Redesigning a nanobody against a Deferribacter archease domain

The surface covered by this nanobody consists of a helix and a neighboring loop that runs into a strand, on an archease domain-containing protein from Deferribacter. The helix presents aromatic side chains flanked by charged ones, while the loop mixes acidic residues with isoleucines.

The target sequence is: MEKKFEIVDTTADVGLKVYGKDREEFIKNLLESFYYLCFDKKIENIEDIADKKGYLIEDFDVFVYELLKDLIFYLYAKRVIFRLVELVNSKAVFSLFKSNEDIEIEIKAITKHNFYVLEKDNLIEGNFIFDV

The starting nanobody sequence is: QVQLQESGGGLVQAGGSLRLSCVASGRGANLNVAVWFRQAPGKERKFVAAIYRDRTDYAESVKGRFTISRDNAKNTVHLQMNSLKPEDTAVYYCHSYDIREKQDYWGKGTQVTVSS

The two are predicted to dock like this:
């Protein structure tokens, strides 16, 4: 089984390493891993709020950074989570869902410390360190 | 136990302004996350504005007219409401979620009435 992600805990922050064979798989694994980190379980108690958010992707690492900032804000400010609808022609579209699950960990920010998204042949690897 | 208290509501003519405040008090009280909701009679409670750390968001119907801000020294969040319309008439509620206590806190609401 291909590894989707790794979680690395430290005293003052938490690390997340994410993998995918292409951008679509990488984004799906990113969302799965981020919410698993926040909720300490797979999320199941959600409601579709009939809303969407779109991004134009120029630099993929810049998009990922902006997406992570939005994931943090929507979750903690609005109790909203994202699911990928499509990635076509450098446009990513997400459906928004209301979460009623208890949040276990507050992620305060995505940092630029050792931040990277590397795209090689059939592998994308991302490394993310969050303030907690 | 955390308590939220809204103030600043009232009656105002269309085109006018009001400034709402929400003060958090009690042990461990903070407004790291704060959300304003509003509820018109017979309608469901609707999102107005949110602030989390250094970011804000607004309902489309209030963008450009309302501004949310936070004063951490006073454990207070404000909602500056300008260019008010009769459609803004509602009870405005302050809400915060405490992640550590896994608790939602709601104020009792403050009435805003905008007359034609």
């Amino acid at each position: 089984m291909e590894k989707k992600f790794e979680i690395v805990d430290t005293t003052a922050d938490v690390g997340l390493k994410v993998y995918g064979k292409d951008r679509e798989e990488f984004i799906k694994n990113l969302l799965e891993s981020f919410y698993y980190l926040c909720f300490d379980k797979k999320i199941e108690n959600i409601e579709d709020i009939a809303d969407k958010k779109g991004y134009l992707i120029e630099d993929f690492d810049v998009f990922v950074y902006e997406l992570l900032k939005d994931l943090i804000f929507y979750l903690y400010a609005k109790r909203v989570i994202f699911r990928l609808v499509e990635l076509v022609n450098s446009k990513a579209v997400f459906s928004l869902f209301k979460s009623n699950e208890d949040i276990e960990i507050e992620i305060k920010a995505i940092t630029k410390h050792n931040f990277y998204v590397l795209e090689k042949d059939n592998l994308i690897e991302g490394n993310f360190i969050f303030d907690v | 136990q955390v308590q939220l208290q809204e103030s600043g509501g009232g009656l105002v003519q269309a085109g006018g302004s009001l400034r709402l405040s929400c003060v958090a008090s009690g042990r461990g009280a903070n407004l790291n996350v704060a959300v304003w909701f509003r509820q018109a009679p017979g309608k469901e409670r609707k999102f107005v504005a949110a602030i989390y750390r250094d970011r804000t968001d607004y309902a489309e119907s209030v963008k450009g007219r309302f501004t949310i801000s936070r004063d951490n020294a006073k454990n207070t969040v404000h909602l500056q409401m300008n260019s008010l319309k009769p459609e803004d008439t509602a009870v405005y509620y302050c809400h915060s979620y405490d992640i550590r206590e896994k608790q939602d806190y709601w104020g009792k609401g403050t009435q805003v009435t905008v007359s034609s």

All structures and binding changes described here are computed predictions, not experimental observations. Residues are numbered sequentially along each chain, not by an antibody scheme. Each step makes replacements in the binder and is compared with the running best, initially the starting design.

The first step is Thr56→Arg/Tyr97→Phe. Thr56, in CDR2, only grazes target Phe73, and Tyr97, in CDR3, rests against target Arg79. The pair appears detrimental to predicted binding. Both new residues keep those contacts, but binder Tyr52 loses its contact with target Ala77. Either replacement could be responsible.

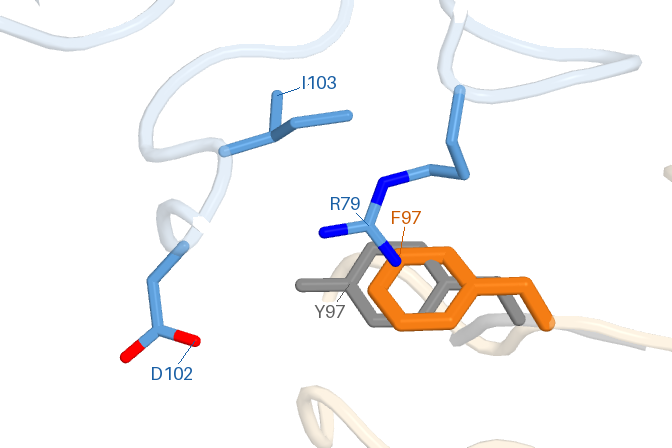
Tyr97→Phe beside target Arg79, Asp102 and Ile103, with the old side chain gray, the new one orange and target residues blue. Each close-up shows one of several predicted models, with close polar atoms joined by dashes; the text counts only contacts that most of the models share.

Next comes Tyr52→Phe/Lys102→Tyr. In CDR2, Tyr52 lies against target Phe73, Tyr76 and Ala77 and hydrogen-bonds to Glu106 and the Ile107 backbone. In CDR3, Lys102 touches target Asp102 and forms a salt bridge with Glu104. It seems that this pair, placed in the running best, is highly unfavorable to predicted binding. No reliable bound arrangement emerges, perhaps because the hydroxyl at 52 and the charge at 102 disappear together.

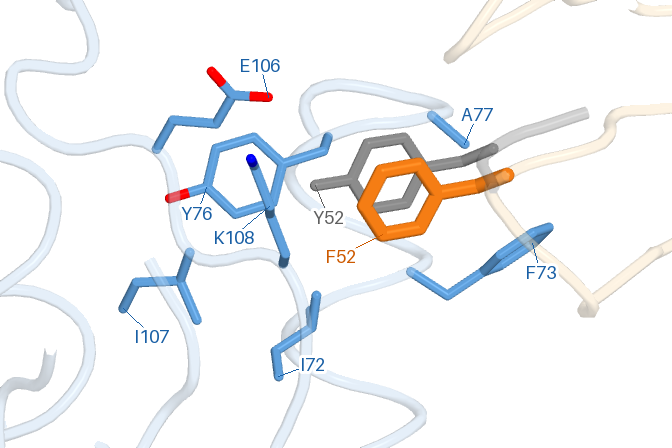
Tyr52→Phe among target Phe73, Tyr76, Glu106 and Ile107.

Tyr52→Phe/Ile99→Trp removes the same hydroxyl and enlarges CDR3's Ile99, which nestles among target Tyr76, Ile103 and Glu106. This form of the binder is predicted to grip the target far less tightly. Its position is uncertain, so new contacts cannot be assigned. Lost hydrogen bonds, crowding by tryptophan, or both may be the cause.

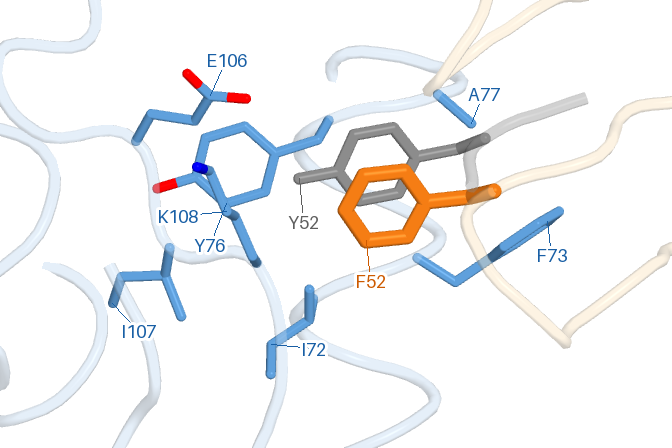
Tyr52→Phe with target Ile72, Phe73, Tyr76, Ala77 and Glu106.

Asp57→Ile/Lys102→His replaces Asp57 of CDR2, which touches target Phe73 and pairs with Lys78, along with the lysine that pairs with target Glu104. For this binder, modelled association is strongly disfavored relative to the running best. The complex has no dependable geometry. Giving up complementary charges at both the helix and the loop is a plausible reason.

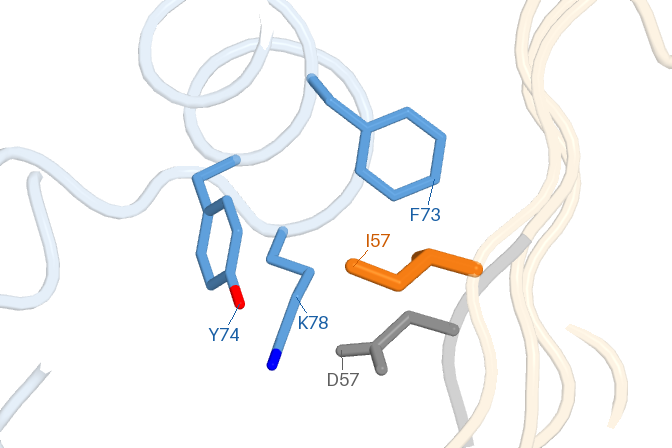
Asp57→Ile near target Phe73, Tyr74 and Lys78.

Asp57→Glu/Ile99→Leu lengthens the acid paired with target Lys78 and reshapes the side chain lying against target Tyr76, Ile103 and Glu106. The change appears detrimental to computed binding. Leu99 keeps the same partners, but Glu57 loses the salt bridge and approaches target Asp70. Binder Ala50 gains contact with target Phe73, while binder Tyr52 leaves target Ala77. The longer acid may be trading attraction for repulsion.

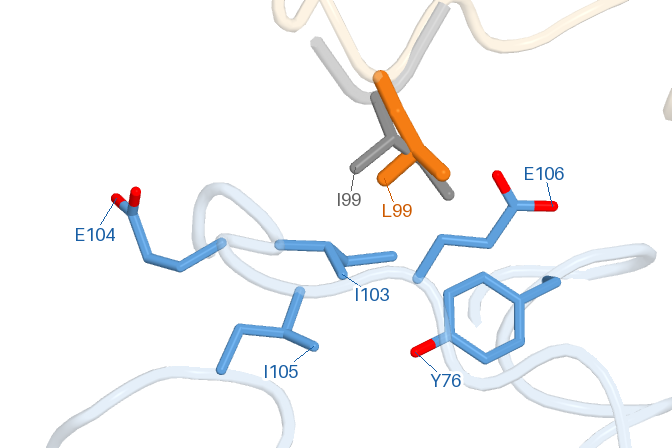
Ile99→Leu beside target Tyr76, Ile103 and Glu106.

Tyr52→Arg/Tyr97→Arg replaces the ring spanning the target's helix and loop and the ring resting on target Arg79. In the running best, this pair seems very unfavorable to predicted binding, and the binder cannot be placed with confidence. Although the loop is acidic, arginine probably cannot reproduce the fit of Tyr52, and at 97 it may repel target Arg79.

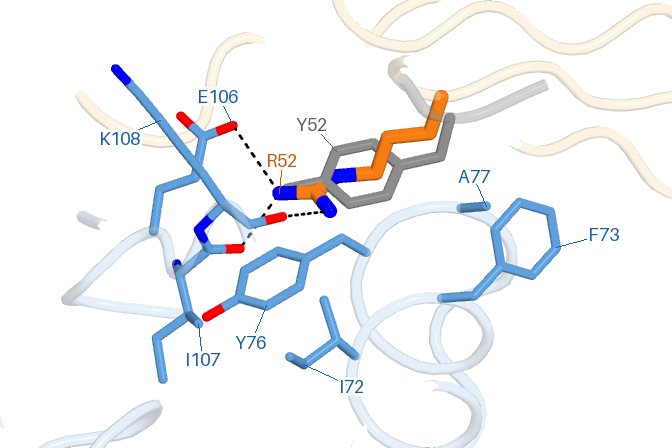
Tyr52→Arg among target Phe73, Tyr76, Glu106 and Lys108.

Val33→Ser/Ile99→Val alters Val33 of CDR1, which touches target Ala77, and shortens the isoleucine beside target Tyr76, Ile103 and Glu106. This form is predicted to grip more tightly and becomes the running best. Ser33 hydrogen-bonds to the target's Tyr76 backbone, Val99 retains the isoleucine's partners, and binder Ala50 now meets target Lys78. Smaller side chains may let the surfaces settle together, though neither replacement can be credited alone.

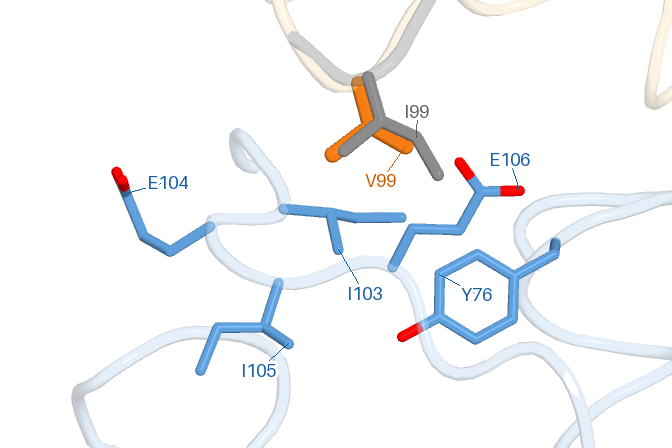
Ile99→Val beside target Tyr76, Ile103 and Glu106.

Ser33→Thr/Thr56→Phe changes the serine bonded to the target's Tyr76 backbone and the threonine skimming target Phe73. For the binder carrying this pair, predicted association is disfavored relative to the running best. Thr33 touches target Ala77 but lacks the hydrogen bond, and Phe56 gains no real contact. Binder Ala50 and Tyr52 lose their packing against target Lys78 and Glu106, respectively, suggesting that added bulk disturbs the fit.

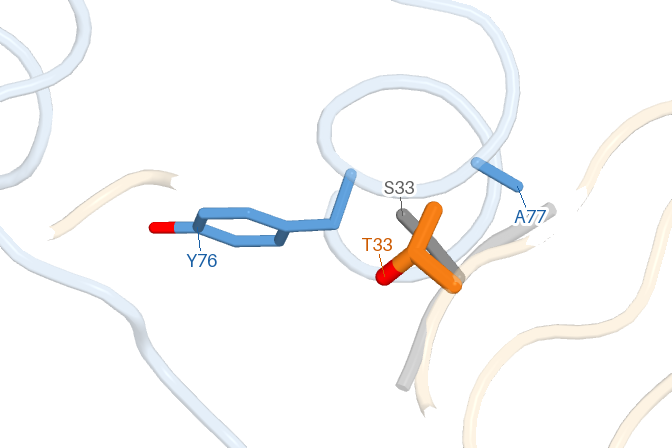
Ser33→Thr next to target Tyr76 and Ala77.

Arg55→Asp reverses a charge in CDR2. The arginine forms a salt bridge with target Asp70, hydrogen-bonds to the Lys69 backbone and leans on Phe73. The replacement appears inconsequential for predicted binding and is not carried forward. Asp55 keeps only the Phe73 contact. The arginine's polar interactions may be worth little, as often happens where water competes for them.

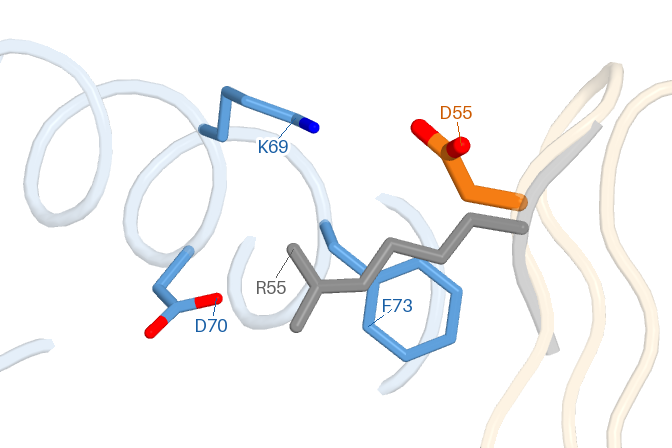
Arg55→Asp near target Lys69, Asp70 and Phe73.

Arg53→Leu replaces a CDR2 arginine that lies against target Lys108, close to its positive charge. It seems that this replacement is favorable to predicted binding, and it joins the running best. Leu53 still lies against the lysine, and binder Asn32 gains a hydrogen bond to target Glu106. Leucine probably suits the lysine's hydrocarbon stem while removing the repulsion.

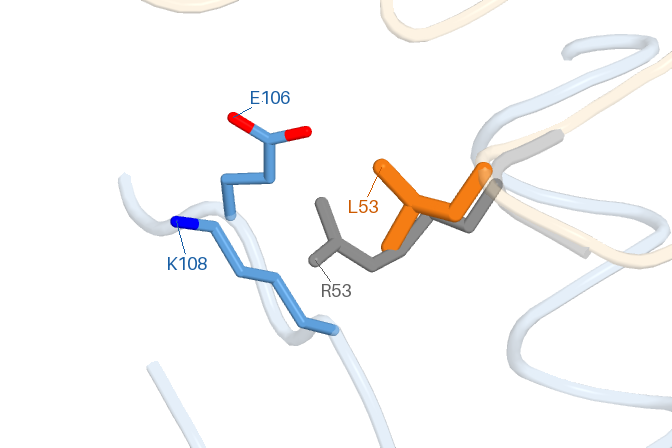
Arg53→Leu beside target Glu106 and Lys108.

Tyr52→Glu/Asp57→Trp follows. Tyr52 by now contacts target Ile72, Phe73, Tyr76, Ala77 and Glu106 with its hydrogen bonds intact, and Asp57 still pairs with target Lys78. This form is expected to grip far less tightly. No trustworthy pose results. Glutamate likely sacrifices aromatic packing and brings an acid near target Glu106, while tryptophan cannot make the salt bridge.

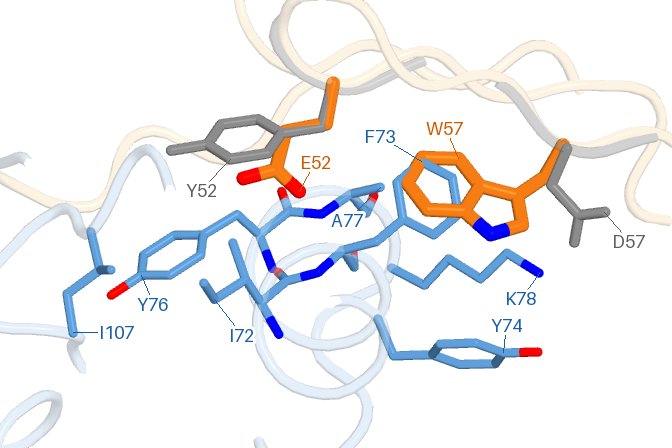
Tyr52→Glu/Asp57→Trp laid onto the earlier design's pose, with target Phe73, Tyr76, Lys78 and Ile107.

Arg55→Val/Tyr97→Gln removes the arginine paired with target Asp70 and a tyrosine that now rests on target Arg79 and Ile103, hydrogen-bonding to the latter's backbone. For this binder, computed association is heavily disfavored relative to the running best. Val55 touches only target Phe73. Gln97 hydrogen-bonds to target Arg79 and the Tyr76 backbone but leaves Ile103, and binder Ala50 and Tyr52 lose contact with target Lys78 and Ala77, respectively. Since position 55 tolerates aspartate, the loss of Tyr97 is the likelier cause.

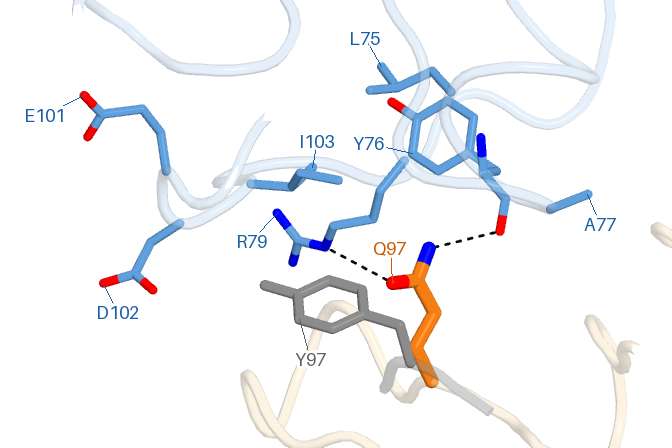
Tyr97→Gln among target Tyr76, Arg79 and Ile103.

Thr56→Ile changes only the residue that grazes target Phe73. It appears highly detrimental to predicted binding. Ile56 makes equally little contact, and binder Asn32 loses its hydrogen bond to target Glu106. These contacts hardly explain so large an effect, which may instead involve the shape of CDR2.

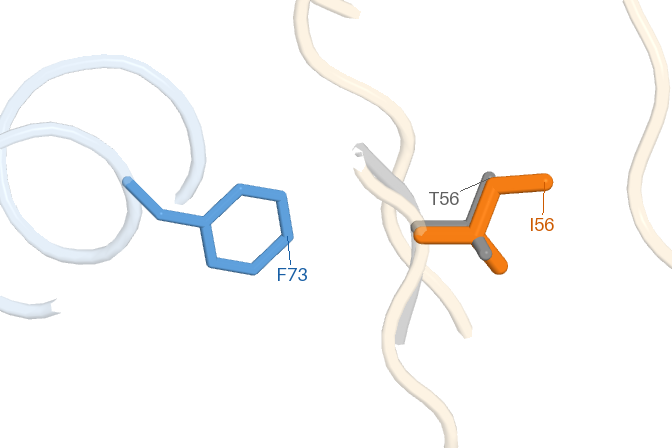
Thr56→Ile near target Phe73.

Thr56→Gly/Asp98→Phe removes that same marginal side chain and replaces Asp98, a CDR3 residue with no lasting target contact. Placed in the running best, the pair seems favorable to modelled binding and is kept. Neither position gains a contact, and binder Arg55 loses its bond to the target's Lys69 backbone, so the contacts offer no explanation. Glycine may allow CDR2 a more comfortable conformation, but its effect is not isolated.

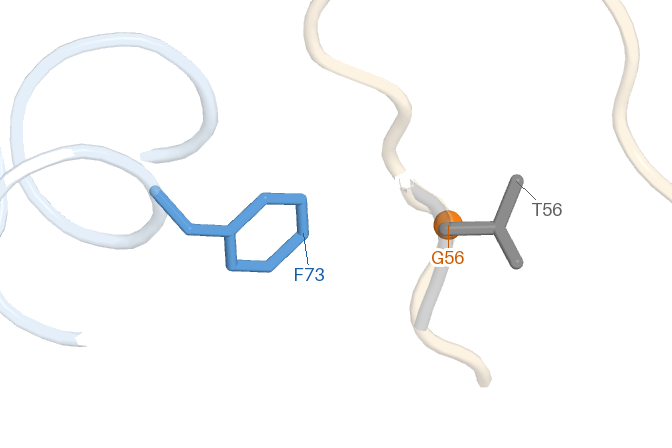
Thr56→Gly near target Phe73.

Ser33→Ala/Phe98→Asn removes the hydroxyl bonded to the target's Tyr76 backbone and a phenylalanine with no steady partner. This form is predicted to grip about as tightly, and the running best is unchanged. Ala33 only brushes target Tyr76 and Ala77, and Asn98 remains unengaged. Unless the effects cancel, smallness at 33 matters more than the hydrogen bond, and phenylalanine at 98 is dispensable.

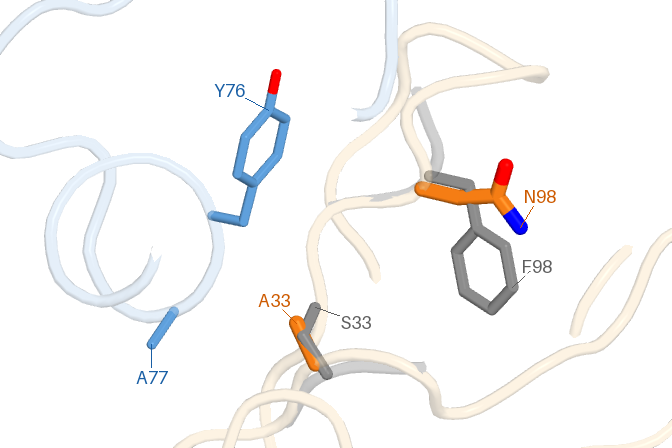
Ser33→Ala/Phe98→Asn with target Tyr76 and Ala77.

Asn32→Gln/Tyr52→Gln changes the CDR1 asparagine bonded to target Glu106 and the tyrosine spanning the target's helix and loop. For the binder carrying both, predicted association is disfavored relative to the running best. Gln32 scarcely reaches target Glu106 and Lys108. Gln52 touches target Phe73 and bonds to the Lys108 backbone, which probably cannot compensate for the lost ring packing and hydrogen bonds.

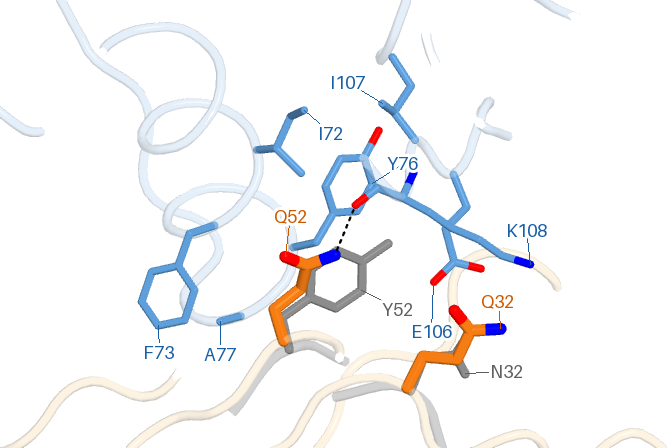
Asn32→Gln/Tyr52→Gln among target Phe73, Tyr76, Glu106 and Lys108.

The best design overall carries Val33→Ser/Arg53→Leu/Thr56→Gly/Asp98→Phe/Ile99→Val. It is predicted to bind far better than the starting design, with a confidently modelled interface.

Its sequence is: QVQLQESGGGLVQAGGSLRLSCVASGRGANLNSAVWFRQAPGKERKFVAAIYLDRGDYAESVKGRFTISRDNAKNTVHLQMNSLKPEDTAVYYCHSYFVREKQDYWGKGTQVTVSS

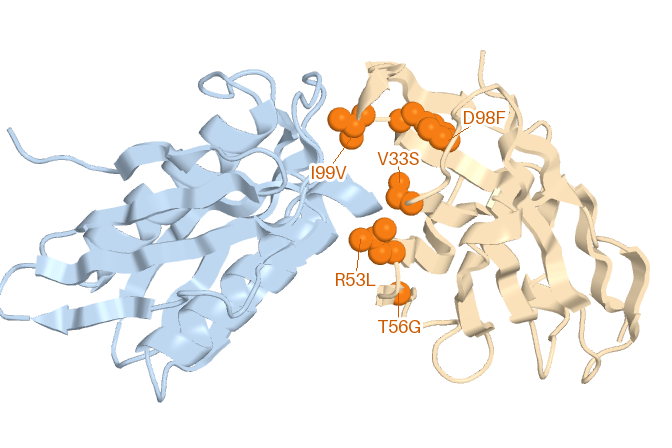
The final complex, with the target pale blue, the binder pale orange and the side chains that differ from the start as orange spheres.

Against this target, the predictions favor a binder built around Tyr52, whose ring covers the helix while its hydroxyl reaches the loop, and Tyr97, which lies against target Arg79 and Ile103. Complementary charges surround them, with binder Asp57, Lys102 and Asp104 meeting target Lys78, Glu104 and Arg79, respectively. Binder Asn32 bonds to target Glu106, and binder Phe47 and Ala50 rest against target Lys78. The support for these residues comes from paired replacements or from contacts alone, so their individual weights remain uncertain.

The predictions also favor an uncharged, aliphatic leucine at binder position 53, serine or alanine at 33, a compact valine at 99 and glycine at 56, while 55 and 98 seem more forgiving. They argue against replacing either central tyrosine, lengthening or removing the acid at 57, giving up the lysine at 102, placing a positive charge beside target Lys108, or adding bulk at 56, however little that position touches the target.